The target was ABC-three component system middle component 6 from Methanobrevibacter, possibly a single domain of it: MILPNKFLEEKDSLLYVGALLLDKLDVPSSVSELWNQVNDNKSVNNYERFIITLDMLYVLNLIELKNDKIRRINNDS

The starting binder was a 118-residue nanobody: QVQLQESGGGLVQAGGSLRLSCAASAADIIFEYMGWYRQAPGKERAAAAAALRSGLTGAADSVKGRFTISRDNAKNTVYLQMNSLKPEDTAVYYCAAVEDSPDYDLYWGQGTQVTVSS

Predicted starting complex, target first:
């Protein structure tokens, strides 16, 4: 039996978690508020993983932190 | 077993440049994320730049335009070109990588010191 590793890895991957976090940011949230919304999700798993995912989103310019709130960056085209 | 090895740190005058390298001692492991963090004395570790396997890259606002990240997926190596260095860039720079796997482990290097003198 051969399972497609790429498919399974994307469900548990950093990119999948990043998309999950972005979906939760319809309303700006503190780090603590966001963590409380996602800390029971198996794909997020633990706090370190959560923080690394936020760091990824930040350096990729997908979120910003202002006034202790995380918000999605809306880029007008 | 994954080991991340940083190199390229050192002492440099303000306005100067350094190029950091981080190579993973990996037997065909694919990393979705490779990036650089830094920790200045008395500060929390903060993300500086990241490069995804896809080629998407980014850098923190404080270094944008001065630091450029690149990676070589075939060599499992990530590079950070640091230009126009400022004393505020003085920190230990850590390489980080996230394995592209169901368990998706995070790996850290030992760190390399960058010191920028005025």

The site was mostly helical, combining hydrophobic target residues such as L14, L15, I52, M56 and L60 with the charged E48, R49 and D55, beside a loop carrying E10, D12 and S13. Residues were numbered sequentially along each chain, not by an antibody scheme. All structures and binding effects described here were computed, and none was measured. Each design was made from the best sequence so far, termed the parent sequence.

The first design combined R53W in CDR2 with Y104F in CDR3. Binder R53 had no stable contact, whereas Y104 lay against target S13, L14 and R49 and hydrogen-bonded to T53. Predicted binding was stronger, and both substitutions were kept. W53 formed no lasting contact, but F104 met target L14, E48, R49 and I52, and binder E32 gained a hydrogen bond to the target's L14 backbone. Losing the hydroxyl may have let the ring settle on a more hydrophobic surface, although neither substitution was tested alone.

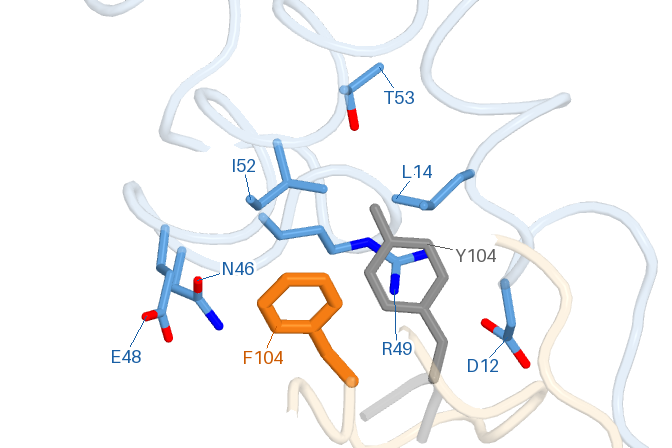
Y104F near target L14, E48, R49, I52 and T53, with the old side chain gray, the new one orange and target residues blue. Here and below, any dashes link polar atoms that lie close in one sampled model; a bond that most other predictions lack is treated as absent in the text.

L52W enlarged a CDR2 leucine that touched target L15 and M56. It was predicted to weaken binding and was discarded. The tryptophan kept both partners and also reached target L60, so the contacts alone did not explain the result.

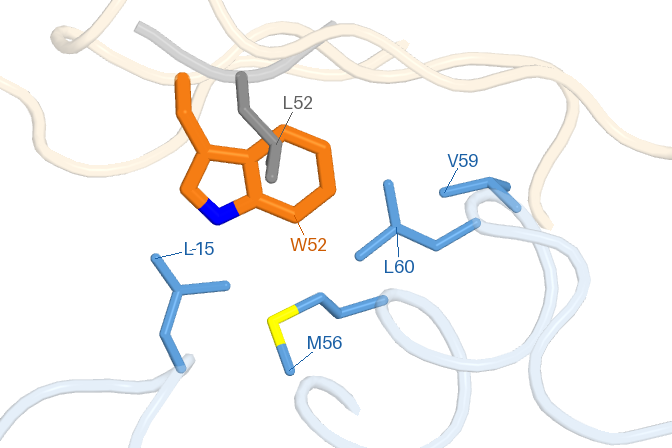
L52W beside target L15, M56, V59 and L60.

D100T and D105N removed two negative charges from CDR3, where D100 only grazed target L8 and D105 had no consistent partner. This design was predicted to bind better and became the parent sequence. Neither new residue engaged the target steadily, but binder E32 gained a hydrogen bond to the backbone of target L15. Reduced repulsion near the acidic target loop was one possible explanation.

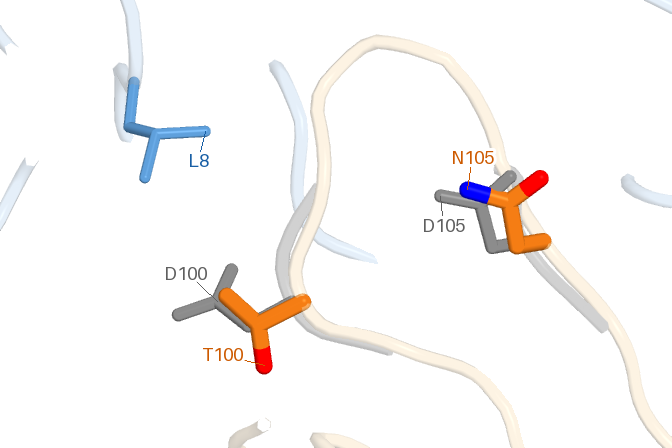
D100T and D105N, shown with target L8.

L52I was paired with L106F in CDR3. Binder L52 had contacted target L15 and M56, and binder L106 had contacted target E48 and I52. Predicted binding was much weaker, and the pair was dropped. The new isoleucine retained only target M56 and the phenylalanine only target I52, suggesting that leucine's shape mattered at one or both positions.

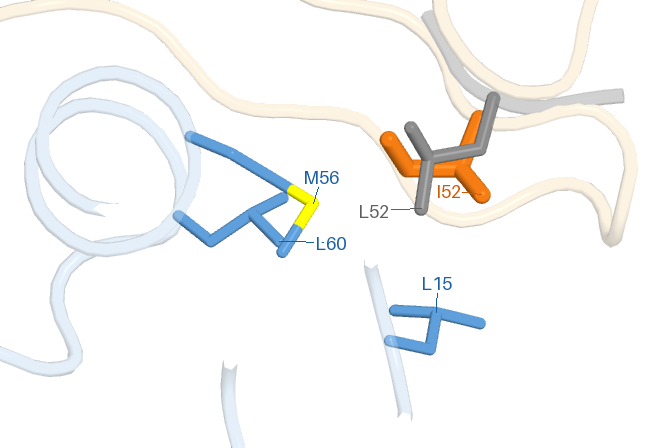
L52I among target L15, M56 and L60.

Another design joined E32L in CDR1 to L52W. Binder E32 touched target S13 and L14 and hydrogen-bonded to the backbone of L14 and L15, while binder L52 rested on target L15 and M56. The combination was predicted to be strongly deleterious. No reliable bound arrangement emerged, plausibly in part because leucine could not replace the glutamate's hydrogen bonds.

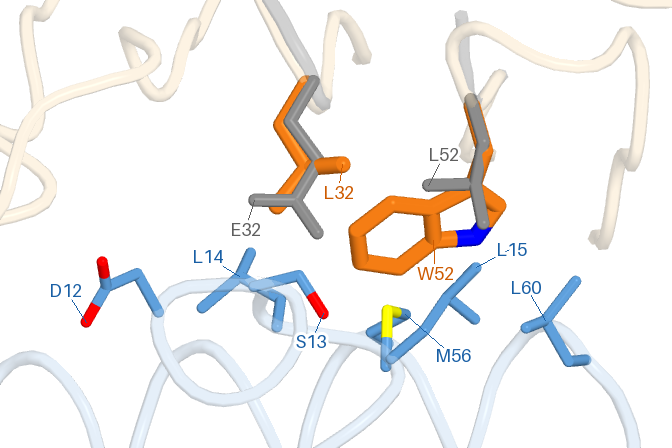
E32L and L52W laid onto the parent's pose, near target S13, L14, L15 and M56.

Y33A and F104I replaced two aromatic residues, the first in CDR1 against target L14 and M56, the second then against target E48 and R49. Together they were expected to hurt binding greatly. The nanobody could not be placed with confidence, perhaps because the smaller side chains left gaps, though their effects could not be separated.

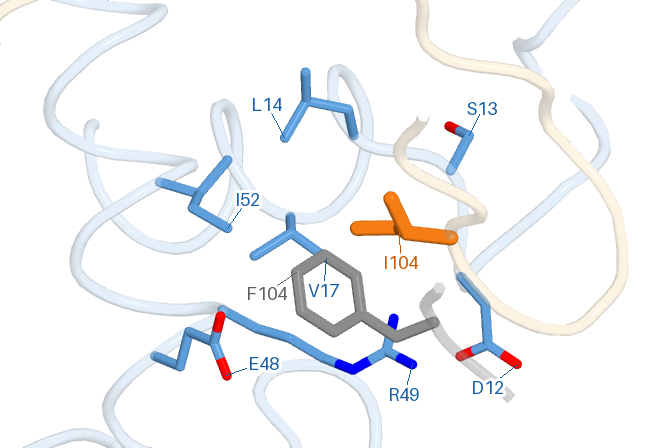
F104I with target L14, E48, R49 and I52.

E32L was then made alone, replacing the glutamate bonded to the backbone of target L14 and L15. The design was predicted to bind far worse. Leucine still touched both residues, but the hydrogen bonds disappeared and the nanobody shifted, gaining contacts elsewhere that did not compensate. The carboxylate had probably been satisfying exposed backbone amides at the start of a target helix, which a hydrocarbon side chain cannot do.

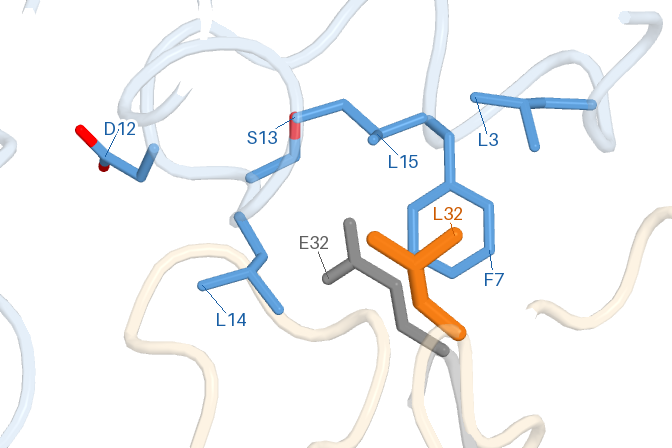
E32L near target F7, S13, L14 and L15.

G58K put a long, charged side chain on a CDR2 glycine that only brushed target V59 and L60. This substitution was predicted to weaken binding sharply. No dependable complex was obtained, and a likely reason was a lack of room beside the backbone hydrogen bond between binder A59 and target V59.

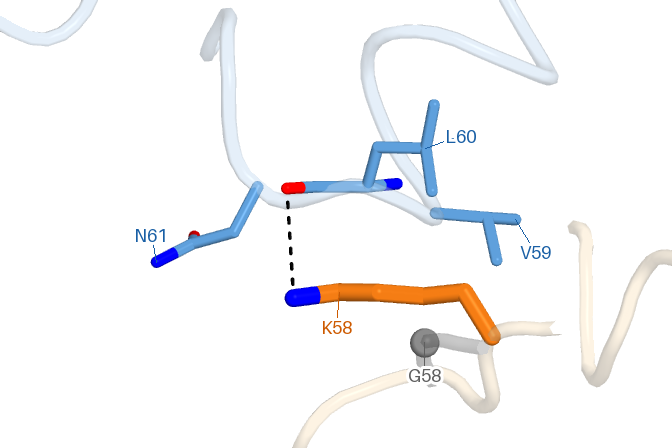
G58K beside target V59, L60 and N61.

L56I altered a CDR2 contact with target L60, while F104Y restored the hydroxyl to the ring lying against target E48 and R49. Predicted binding was weaker. The nanobody moved, with I56 scarcely reaching target L60 and Y104 turning to target D12 and S13. Hydrogen bonds from binder E32 to target L15 and from binder Y37 to target D55 were lost, which may have outweighed new framework contacts.

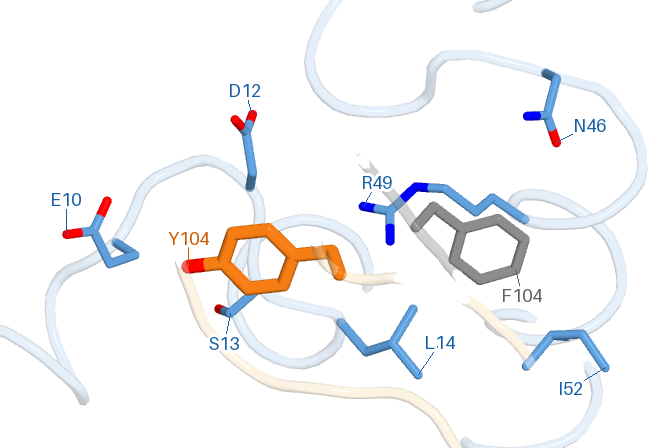
F104Y with target D12, S13, L14 and R49.

F104Y was also combined with Y33F, changing the rings that met target E48 and R49, and target L14 and M56, respectively. The pair was predicted to be deleterious. F33 preserved its partners, but Y104 moved to target D12, and binder E32 again lost its bond to target L15. This recurring pattern pointed toward the hydroxyl at binder position 104, without excluding a cost from Y33F.

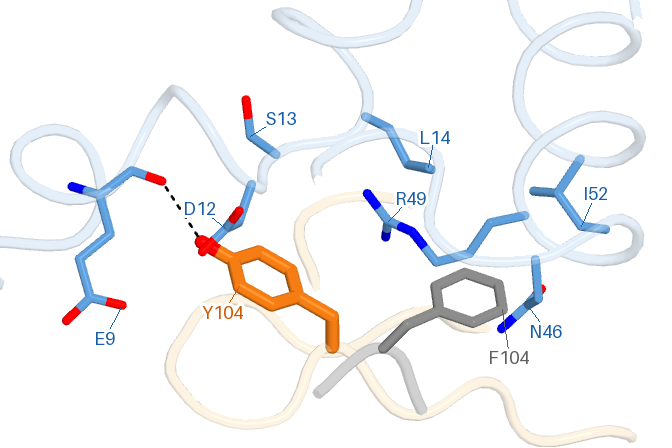
F104Y near target E9, D12, R49 and I52.

Y33R exchanged the tyrosine covering target L14 and M56 for arginine. It was expected to hurt binding severely. The complex could not be modelled convincingly, consistent with the cost of replacing an aromatic ring with a charge on a hydrophobic patch.

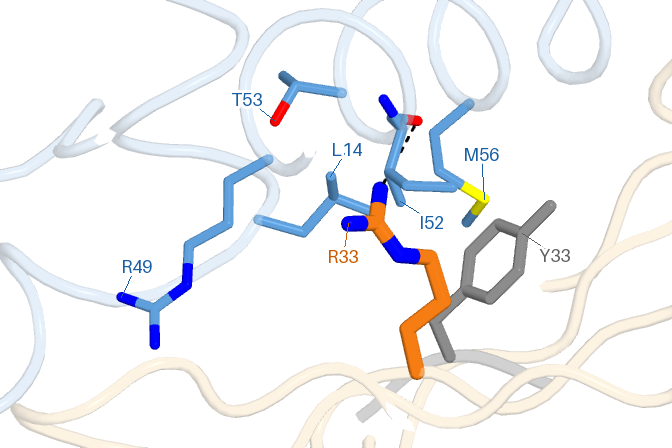
Y33R among target L14, R49, I52 and M56.

E32P placed proline where glutamate had touched target S13 and bonded to the L14 and L15 backbone. Predicted binding was far weaker, so the parent sequence again stood. No well-defined binding mode was found. Like leucine, proline lacked a side-chain hydrogen-bond acceptor, and it may also have distorted CDR1.

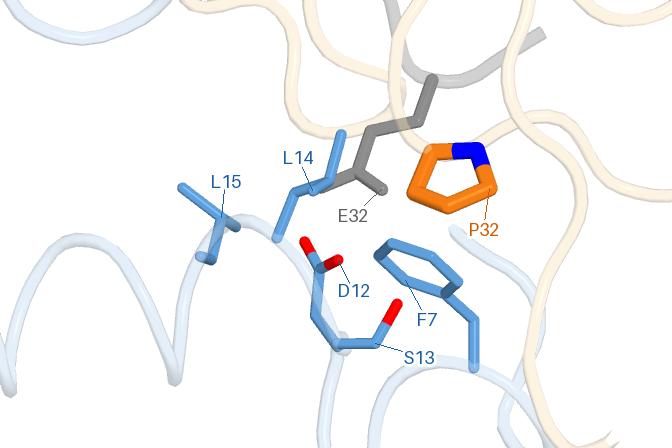
E32P beside target F7, S13, L14 and L15.

D103G removed a CDR3 aspartate that had no persistent contact in the parent sequence. The substitution was predicted to strengthen binding and was carried forward. The G103 backbone hydrogen-bonded to target D12, and binder T100 and F104 gained contact with target L14, although binder L56 left target L60. Glycine's flexibility, the loss of a negative charge, or both probably let CDR3 approach the acidic loop.

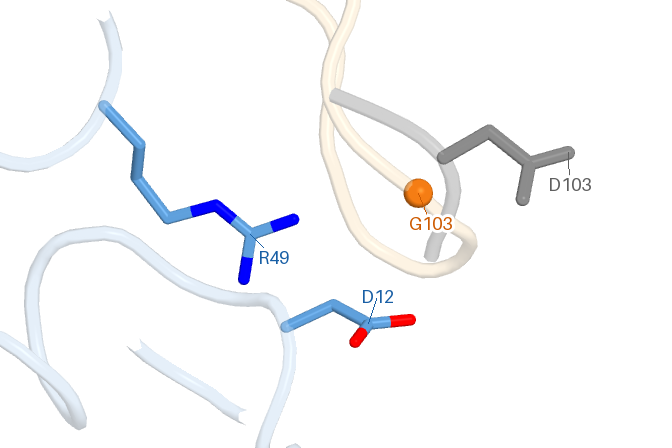
D103G with target D12 and R49.

A59I and T100K were introduced together. Binder A59 shared a backbone hydrogen bond with target V59, and T100 now sat against target S13 and L14. The design was predicted to bind much worse. I59 kept the backbone bond and K100 formed a salt bridge with target E10, but binder A60 lost target Y58 and binder G103 lost its bond to target D12. Added bulk at either position may have displaced these neighbours.

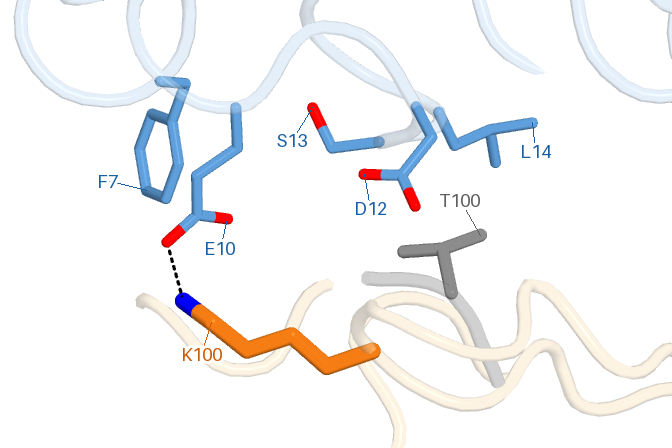
T100K near target E10, D12, S13 and L14.

G103P with F104Y changed the glycine bonded to target D12 and the ring nestled among target L14, E48, R49 and I52. These substitutions were predicted to weaken binding. P103 merely skimmed target N45, while Y104 hydrogen-bonded to target D12 and touched N45 and R49, leaving L14, E48 and I52. Tyrosine again appeared to favor polar partners, though proline's rigidity could also have contributed.

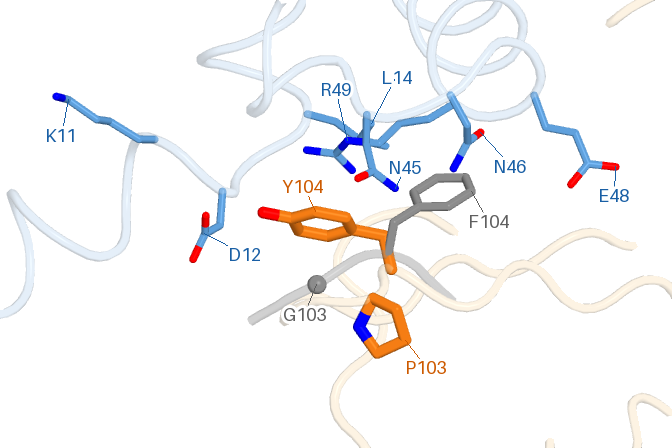
G103P and F104Y with target D12, L14, N45 and R49.

T57A and T100Q replaced two threonines, one in marginal contact with target L60 and the other against target S13 and L14. Predicted binding was weaker, and neither was retained. A57 remained peripheral, whereas Q100 met target L8 and S13 but not L14. Binder E32 and G103 lost their bonds to target L15 and D12, respectively, suggesting that the longer glutamine may have disturbed this region.

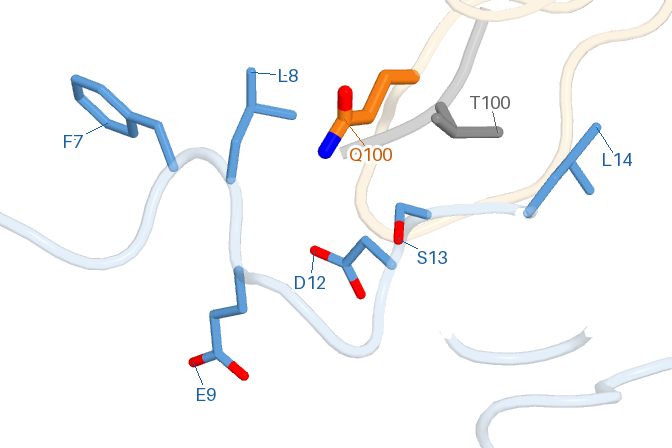
T100Q beside target L8, D12, S13 and L14.

The best design overall carried R53W, D100T, D103G, Y104F and D105N, and was predicted to bind far better than the starting nanobody: QVQLQESGGGLVQAGGSLRLSCAASAADIIFEYMGWYRQAPGKERAAAAAALWSGLTGAADSVKGRFTISRDNAKNTVYLQMNSLKPEDTAVYYCAAVETSPGFNLYWGQGTQVTVSS

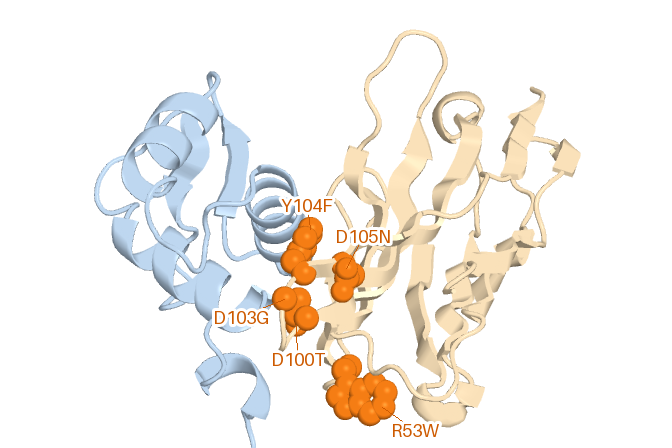
The final complex, with the target pale blue, the binder pale orange and side chains that differ from the start as orange spheres.

Taken together, the predictions favored a binder that covered the target's hydrophobic patch while hydrogen-bonding to the backbone around it. In CDR1, this meant glutamate at position 32 for the backbone of target L14 and L15, and an aromatic residue at 33 over target L14, I52 and M56. Leucine was preferred at binder position 52, against target L15 and M56, and was retained at 106, against target E48 and I52. The final model also paired binder Y37 with target D55, binder A59 with target V59, binder A60 with target Y58, and binder W53 with target F7, although these contributions were not isolated.

In CDR3, the predictions favored less negative charge, with glycine at 103 approaching target D12, a compact threonine at 100, and phenylalanine at 104 reaching target L14 and I52. The last two preferences rested on paired substitutions only. The predictions argued against removing the binder's carboxylate at 32, placing arginine at 33, or adding bulk at 52 or 58, and more tentatively against long side chains at 100 and tyrosine at 104.